User: The target is a bacterial methylated-DNA--protein-cysteine methyltransferase, a DNA repair protein. The site spans helices and loops, mixing charged and hydrophobic residues, and the binder is an antibody Fv.

Target: MASPFTQKIIETIRAIPEGSVTTYGRVAALAGNRRGARQVARVLHTSSRTENLPWHRVINREGRISLGELQGYDEQKRLLQAEGVRFDETDRIDLERFGWPPFDPMVTGA

Starting design: VH: EVQLVESGGGLVQPGGSLRLSCAASGFDFSDAYMNWVRQAPGKGLEWVGQIETKSSGYTTHYAESVKGRFTISRDDSKNSLYLQMNSLKTEDTAVYYCARLGKPFQPEEGYWGQGTTVTVSS VL: DIVMTQTPLSLSVTPGQPASISCKSSQSLLNSLGLYALNWVLQKPGQSPQRLIYEVEDRDSGVPDRFSGSGSGTDFTLKISRVEAEDVGVYYCMQTLESITFGQGTKLEIK

Predicted structure:
């Protein structure tokens, strides 16, 4: 039914723990195609309801919600806040604190 | 089966008020962003506004043409959407549709009710 | 508000022939996720509107594959490969990027 890459994207998103976030690019990399961040966004768009995905736990690489006001920005923010995720004064999430997989300062990467 | 049934339309004079209702069934109403869209006689479609869900804090959005005069609300326990229209103008004459238009990351089938007619004239 | 401009506003087609409707937006409909917030809606005579296509090219359930959408940036197209009698009605493009707006509509008739 879904391609192998799409299935790995779904599995990766489903694995994001409560109270953690990750980025579109990190999901793509974990799913096996580091250039697939746009495809992650498409899978979230088409499959989040049917697969019951924690779509709110995926944000951009700047630590920000990518959705616009009419596209669910407030909903994503409230869902994350309810899980204990904090936004700073500029609506940015500290990816070192809340990022998944956990940040390891001995390993440099994207 | 999804159903959206609007009611409350009628004839009202300019400056008057009217309250529209929409009864929803056949889907998880409490998890859907709900919209009002209108169509003036012989004209195209015009979005009126949207109300989000409890998880967003019931955020509302309005077209500029109705901002300050119209208020959208919902009662999830009754699966109902409402449109309170105040300070009505003749330009508000239209068929008003209740609609589920979908949202990013949760694209749902689009559904529209049958519409209820509001006529504003003196 | 984003202005949506459709051409043509009226279209008369022999059954079995193709049809094409253009929609142009006053600004790019690309959202920050790299997806285009462009949809197509059909209102058949005497009926409520129904969505046909979302995100430029994705058909809703039950929509025949003779309907296809394409486009990017500010220019979008709905095509019907072989028009049938049941396709008559008014077609609207609809953007959902900002303050949802519709094109003026294109009335499709059978000649």
């Amino acid at each position: 039914m879904a391609s192998p890459f799409t299935q790995k994207i779904i599995e990766t998103i489903r694995a994001i723990p409560e109270g953690s976030v990750t980025t579109y690019g990190r999901v793509a990399a974990l799913a096996g195609n580091r250039r697939g961040a746009r495809q992650v966004a498409r899978v979230l768009h088409t499959s989040s309801r049917t697969e019951n995905l924690p779509w709110h736990r995926v944000i951009n690489r700047e630590g920000r919600i990518s959705l616009g006001e009419l596209q669910g920005y407030d909903e994503q923010k409230r869902l994350l806040q309810a899980e204990g995720v904090r936004f700073d004064e500029t609506d940015r999430i500290d990816l070192e604190r809340f990022g998944w997989p956990p940040f390891d300062p001995m390993v440099t990467g994207a | 089966e999804v159903q959206l049934v609007e009611s409350g339309g009628g004839l009202v004079q300019p400056g008057g008020s009217l309250r529209l209702s929409c009864a929803a069934s056949g889907f998880d109403f409490s998890d859907a962003y709900m919209n009002w869209v209108r169509q003036a006689p012989g004209k195209g479609l015009e979005w009126v506004g949207q109300i989000e869900t409890k998880s967003s804090g019931y955020t509302t959005h309005y077209a500029e043409s109705v901002k300050g005069r119209f208020t959208i609300s919902r009662d999830d326990s009754k699966n109902s959407l409402y449109l309170q229209m105040n300070s009505l103008k003749t330009e508000d004459t239209a068929v008003y549709y209740c609609a589920r238009l979908g949202k990013p990351f949760q694209p749902e089938e689009g559904y529209w009710g049958q519409g209820t007619t509001v006529t504003v004239s003196s | 508000d984003i202005v949506m401009t459709q051409t043509p506003l009226s279209l008369s087609v022999t059954p079995g022939q193709p049809a094409s409707i253009s929609c142009k937006s006053s600004q790019s409909l690309l959202n920050s996720l790299g997806l285009y917030a462009l949809n197509w809606v059909l209102q058949k005579p005497g009926q409520s509107p129904q969505r046909l296509i979302y995100e430029v090219e994705d058909r809703d359930s039950g929509v025949p594959d003779r309907f296809s959408g394409s486009g990017s940036g500010t220019d979008f197209t709905l095509k019907i490969s072989r028009v049938e009698a049941e396709d008559v009605g008014v077609y609207y493009c609809m953007q959902t990027l900002e303050s949802i707006t519709f094109g003026q509509g294109t009335k499709l008739e059978i000649k």

Reply: Every structure and outcome here comes from computation, not an assay. HC and LC mark the binder's heavy and light chains, each numbered sequentially. Each round mutates the template, meaning the best design so far.

User: Estimate whether HC Q106I improves, impairs, or maintains binding.

Reply: It likely maintains predicted binding, so the template stays. In CDR-H3, HC Gln106 lies against target Arg49 and Trp55; isoleucine keeps only Trp55. Neighbouring HC Phe105 trades target Leu44 and His45 for Gln71 and Gly72, so gains may offset losses.

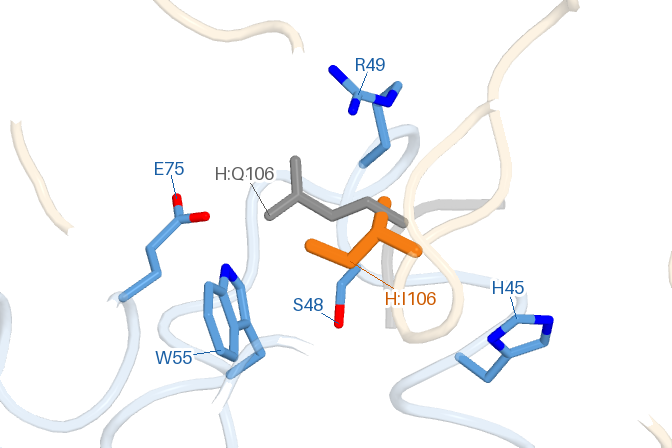
HC Q106I near target Arg49 and Trp55, with the old side chain gray, the new one orange and target residues blue. Only one of the repeated predictions is pictured each time, with dashes for its possible hydrogen bonds; the text counts only contacts that most of the models share.

User: Is binding impaired by LC S99D?

Reply: Yes, it is predicted to be impaired. LC Ser99, in CDR-L3, grazes target Leu70, and the aspartate cannot be placed reliably. A charge may be unwelcome beside that hydrophobic residue.

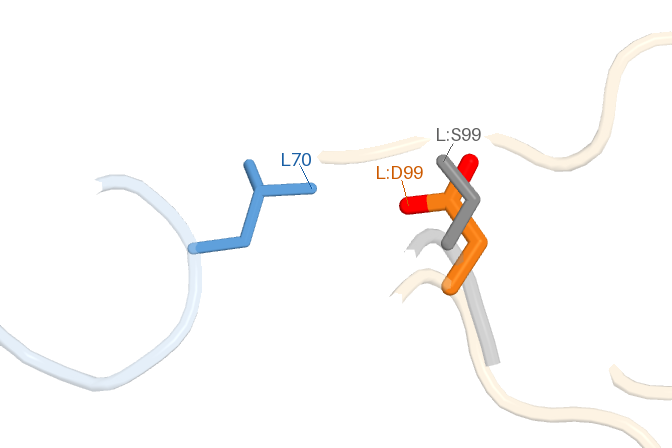
LC S99D beside target Leu70.

User: Does HC S56R help or hurt?

Reply: It hurts badly in the prediction. HC Ser56, in CDR-H2, sits against target Asp74 and Glu75. Arginine would complement their charge, yet its placement is uncertain, perhaps for lack of room.

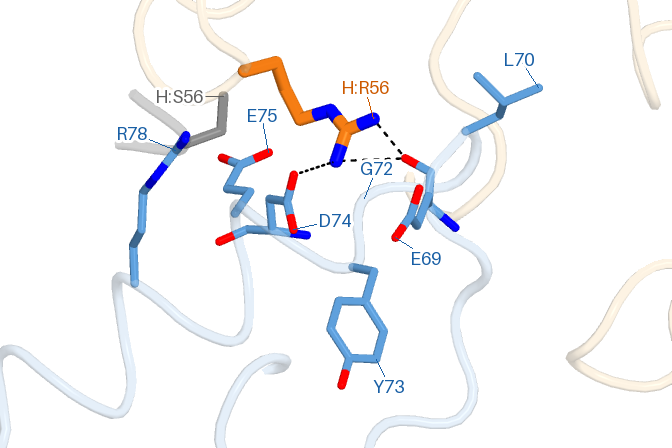
HC S56R with target Asp74, Glu75 and Arg78.

User: True or false: compared with the template, HC G57Y changes binding very little.

Reply: True, as modelled, so glycine stays. Tyrosine turns this CDR-H2 position's glancing contact with target Arg78 into real packing, but HC Thr59 loses its hydrogen bond to target Asp74, possibly cancelling the gain.

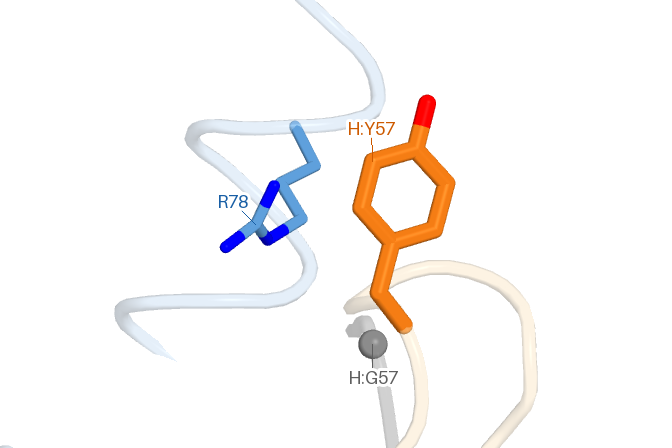
HC G57Y beside target Arg78.

User: Claim: the variant with HC G57F, HC T59K and LC E55Y binds better than the template. Agree or disagree?

Reply: Disagree; predicted binding is about equal, and none is kept. HC Phe57 rests on target Arg78, and HC Lys59 replaces a hydrogen bond to target Asp74 with a salt bridge. In CDR-L2, where LC Glu55 only skims target Arg42 and His45, tyrosine meets His45 and hydrogen-bonds to Gln71. These added contacts don't explain the flat result.

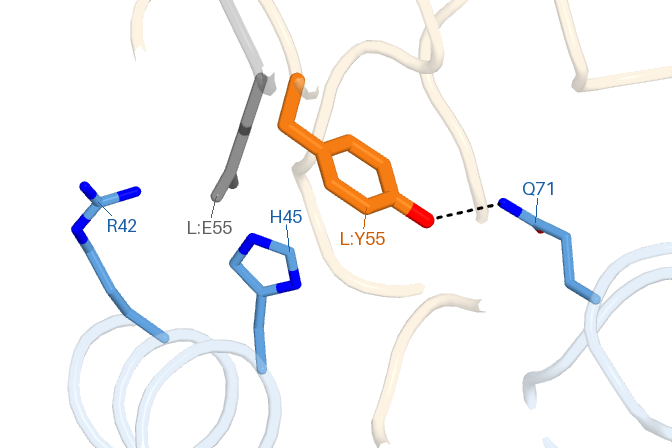
LC E55Y with target Arg42, His45 and Gln71.

User: Does the HC Y33G variant hold on to the target more tightly?

Reply: Seemingly not; its modelled grip stays similar. HC Tyr33, in CDR-H1, touches target Gly72 and hydrogen-bonds to Glu75, while glycine makes no lasting contact. New contacts, including HC Pro104 with target Leu67, may compensate. The template stays.

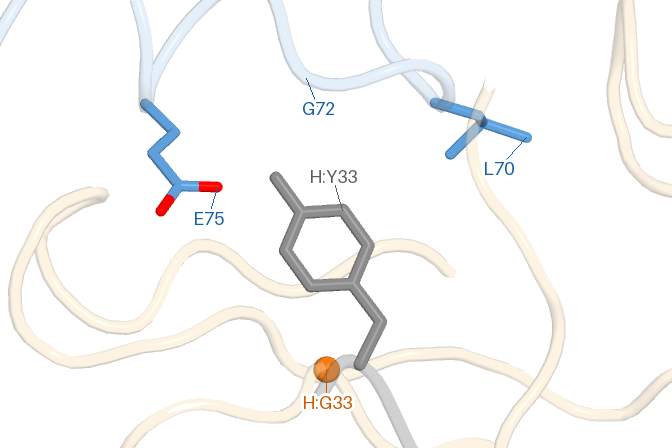
HC Y33G with target Leu70, Gly72 and Glu75.

User: Estimate whether HC E52R improves, impairs, or maintains binding.

Reply: It is expected to impair binding severely. HC Glu52, in CDR-H2, sits near target Asp74, another acid, so reversing the charge looks attractive. Yet arginine yields no dependable structure, and may be too long for this spot.

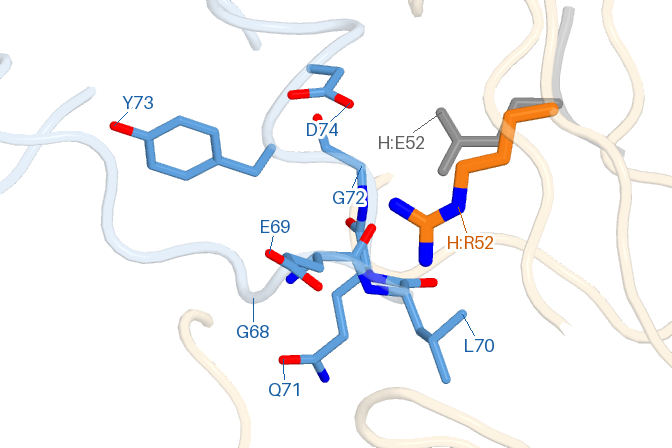
HC E52R laid onto the template's pose, near target Glu69 and Asp74.

User: Is binding impaired by HC Y33H, HC F105E and LC S32F together?

Reply: Yes, heavily, the prediction says. In the template, HC Phe105 nestles among target Leu44, His45, Trp55 and Leu67, HC Tyr33 hydrogen-bonds to target Glu75, and LC Ser32 to the backbone of target Ser66. None of the replacements is placed with confidence. A charge in that largely hydrophobic patch is a plausible culprit, but this round doesn't isolate it.

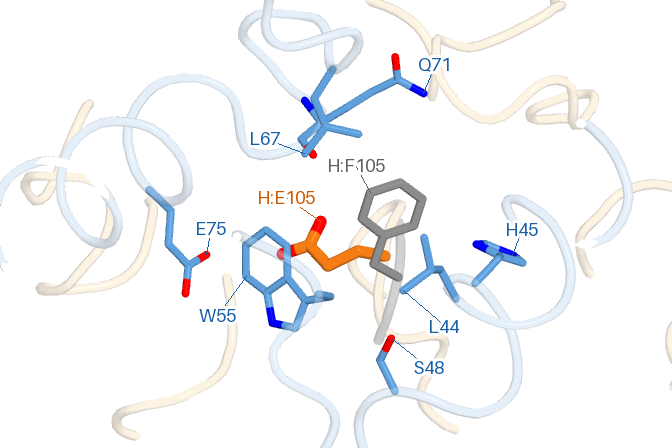
HC F105E laid onto the template's pose, among target Leu44, His45, Trp55 and Leu67.

User: Does HC Y33P help or hurt?

Reply: Neither, as computed, so it is set aside. Like glycine, proline gives up target Gly72 and Glu75 while HC Pro104 picks up target Leu67. The tyrosine appears dispensable.

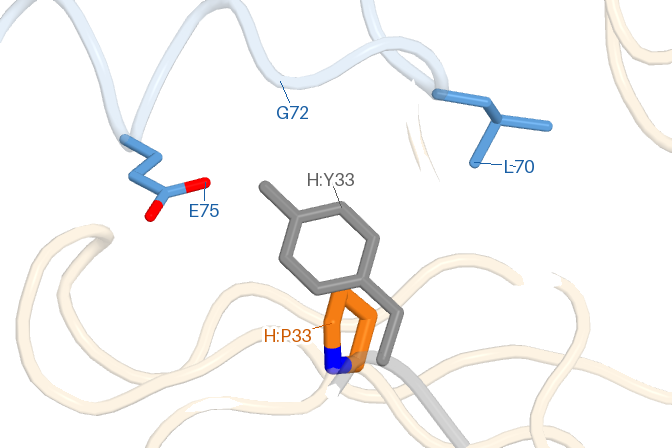
HC Y33P with target Leu70, Gly72 and Glu75.

User: True or false: combining HC F105G, LC L33Q and LC S99L changes binding very little.

Reply: False; predicted binding deteriorates sharply, and the new residues' positions are unclear. The variant loses the HC Phe105 ring, puts a polar group where LC Leu33 meets target Tyr24 and Ser66, and adds bulk near target Leu70. Lost hydrophobic packing could explain it, though no single mutation can be blamed.

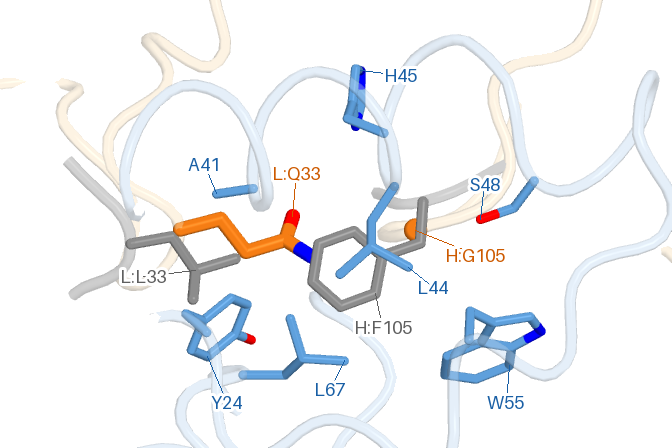
HC F105G and LC L33Q with target Tyr24, Leu44, Trp55 and Leu67.

User: Claim: the LC Y54L variant is a better binder than the template. Agree or disagree?

Reply: Disagree; it is modelled as about equal. This framework tyrosine only brushes target His45, and leucine has no steady partner. HC Phe105 also slips off that histidine, apparently at little cost. The starting design remains the template.

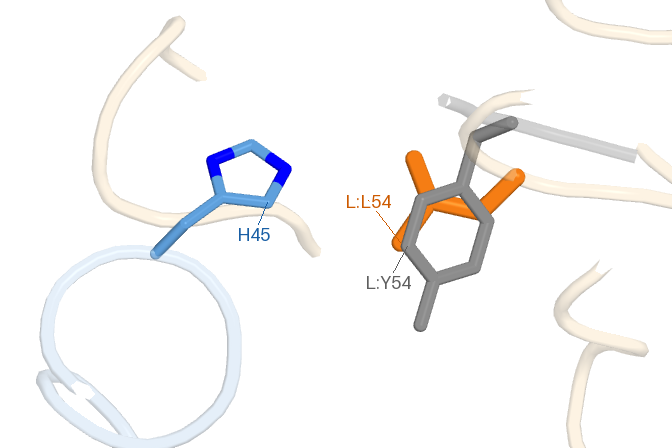
LC Y54L beside target His45.

User: Does the HC P104I variant hold on more tightly?

Reply: Seemingly yes: its predicted grip is far tighter, and it becomes the template. Isoleucine keeps this CDR-H3 position's contact with target Gln71 and adds a backbone hydrogen bond to target His45, although HC Phe105 loses touch with that histidine. Proline lacks a backbone NH and restricts the loop, so replacing it may be what permits the bond.

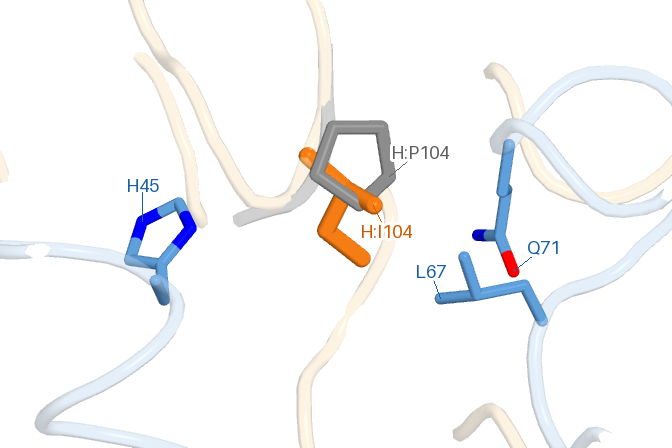
HC P104I with target His45, Leu67 and Gln71.

User: Estimate whether HC E52Q improves, impairs, or maintains binding.

Reply: It likely improves predicted binding, and joins the template. Glutamine removes the negative charge near target Asp74 and hydrogen-bonds to the backbone of target Glu69. Given arginine's result, the position seems to favor relieving repulsion without adding size.

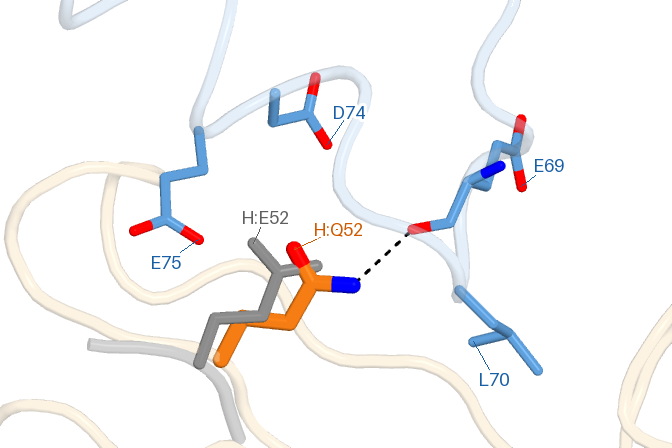
HC E52Q with target Glu69 and Asp74.

User: Is binding impaired by HC K103Y?

Reply: Yes, computed binding is impaired. The salt bridge from HC Lys103, in CDR-H3, to target Glu75 becomes a hydrogen bond. HC Phe105 also loses its backbone bond to target Ser48, and HC Gln106 leaves target Trp55. Despite new LC hydrogen bonds, lysine seems preferable, perhaps for both charge and loop seating.

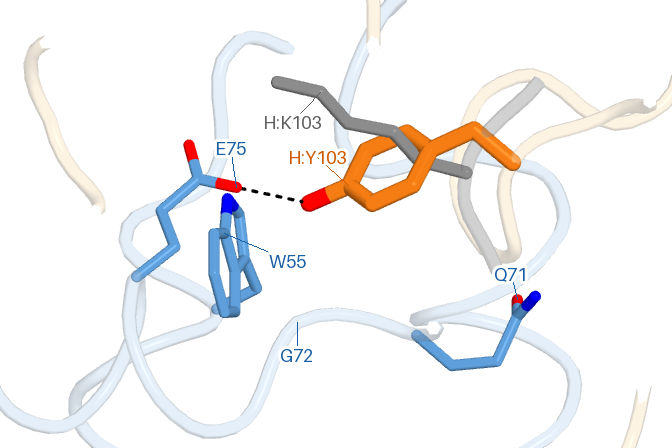
HC K103Y with target Trp55, Gln71 and Glu75.

User: Does LC L35F help or hurt?

Reply: Neither, by prediction, so the template stands. LC Leu35, in CDR-L1, contacts target Arg42 and His45, and phenylalanine also reaches Ala41. Losses elsewhere, including a salt bridge from LC Glu57 to target Arg42, may balance that.

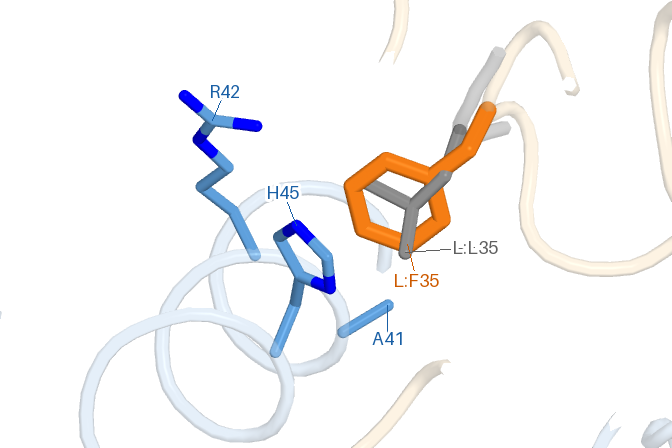
LC L35F with target Ala41, Arg42 and His45.

User: True or false: HC S56Y changes binding very little.

Reply: False; modelled binding deteriorates greatly. Tyrosine keeps target Asp74 but trades Glu75 for Arg78, while HC Ser55 loses its hydrogen bond to target Glu75 and its contact with Leu79. As with arginine, bulk seems to be the trouble.

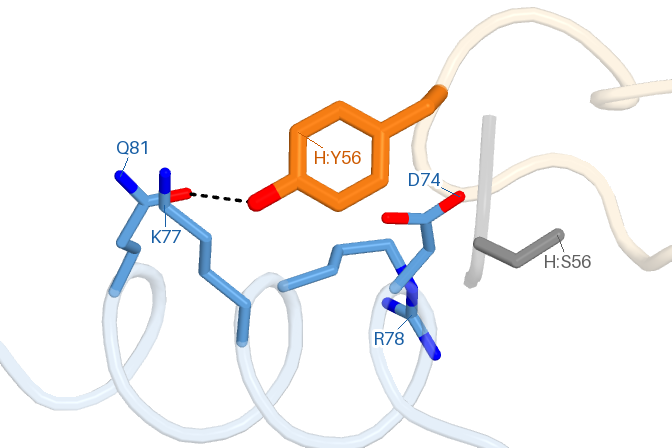
HC S56Y near target Asp74 and Arg78, with the old binder laid onto the new pose.

User: Claim: the variant with HC S56A, LC S32E and LC L35F binds better than the template. Agree or disagree?

Reply: Agree, it is predicted to bind better, and all three are kept. HC Ala56 stays against target Asp74 and Glu75. LC Glu32 leans on target Ser66 instead of hydrogen-bonding to its backbone, and LC Phe35 again reaches target Ala41, while LC Glu57 and Asp58 lose salt bridges to target Arg42. LC L35F alone is neutral, and the contacts don't reveal where the gain comes from.

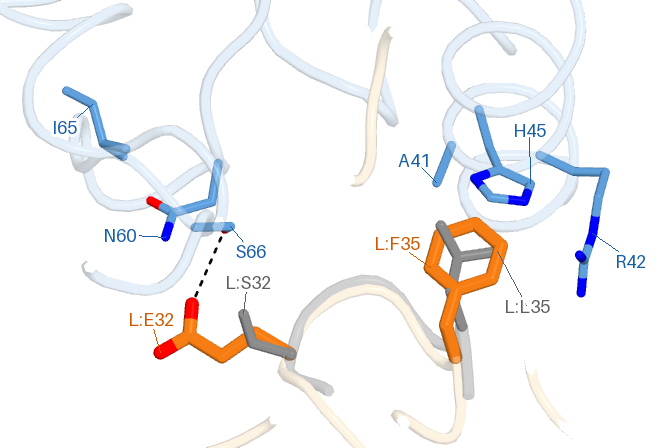
LC L35F and LC S32E with target Ala41, Arg42, His45 and Ser66.

User: Which design is best overall?

Reply: The one carrying HC E52Q, S56A and P104I with LC S32E and L35F. It is predicted to bind far better than the start, with a confidently modelled interface.

Its sequence: VH: EVQLVESGGGLVQPGGSLRLSCAASGFDFSDAYMNWVRQAPGKGLEWVGQIQTKSAGYTTHYAESVKGRFTISRDDSKNSLYLQMNSLKTEDTAVYYCARLGKIFQPEEGYWGQGTTVTVSS VL: DIVMTQTPLSLSVTPGQPASISCKSSQSLLNELGFYALNWVLQKPGQSPQRLIYEVEDRDSGVPDRFSGSGSGTDFTLKISRVEAEDVGVYYCMQTLESITFGQGTKLEIK

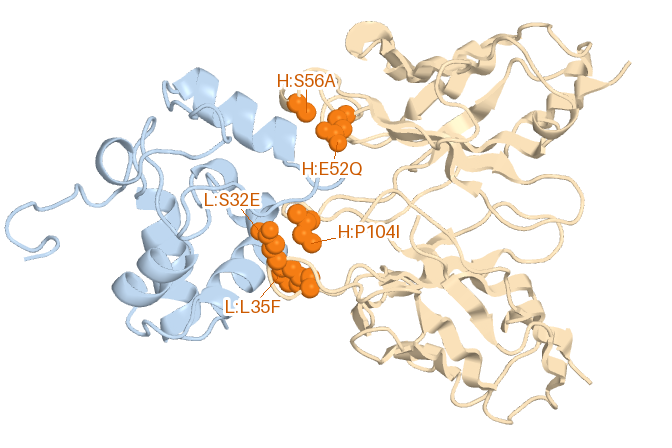
The whole final complex, with the target pale blue, the binder pale orange and the mutated side chains as orange spheres.

User: What does this target want from a binder?

Reply: The predictions favor an interface built around CDR-H3: a positive HC Lys103 for target Glu75, isoleucine rather than proline at HC 104, and HC Phe105 in the patch around target Trp55 and Leu67, though that ring is only ever changed alongside other residues. HC Asp31 and Glu108 pair with target Arg49, while hydrophobic LC Leu33 and Phe35 cover target Tyr24, Ala41 and His45.

Facing target Asp74 and Glu75, they favor neutral glutamine at HC 52 and a small residue at HC 56. They disfavor arginine at either position despite the nearby acids, as well as tyrosine at HC 56 or 103 and aspartate at LC 99. HC 33, HC 57 and LC 54 tolerate the substitutions tried, with no predicted gain.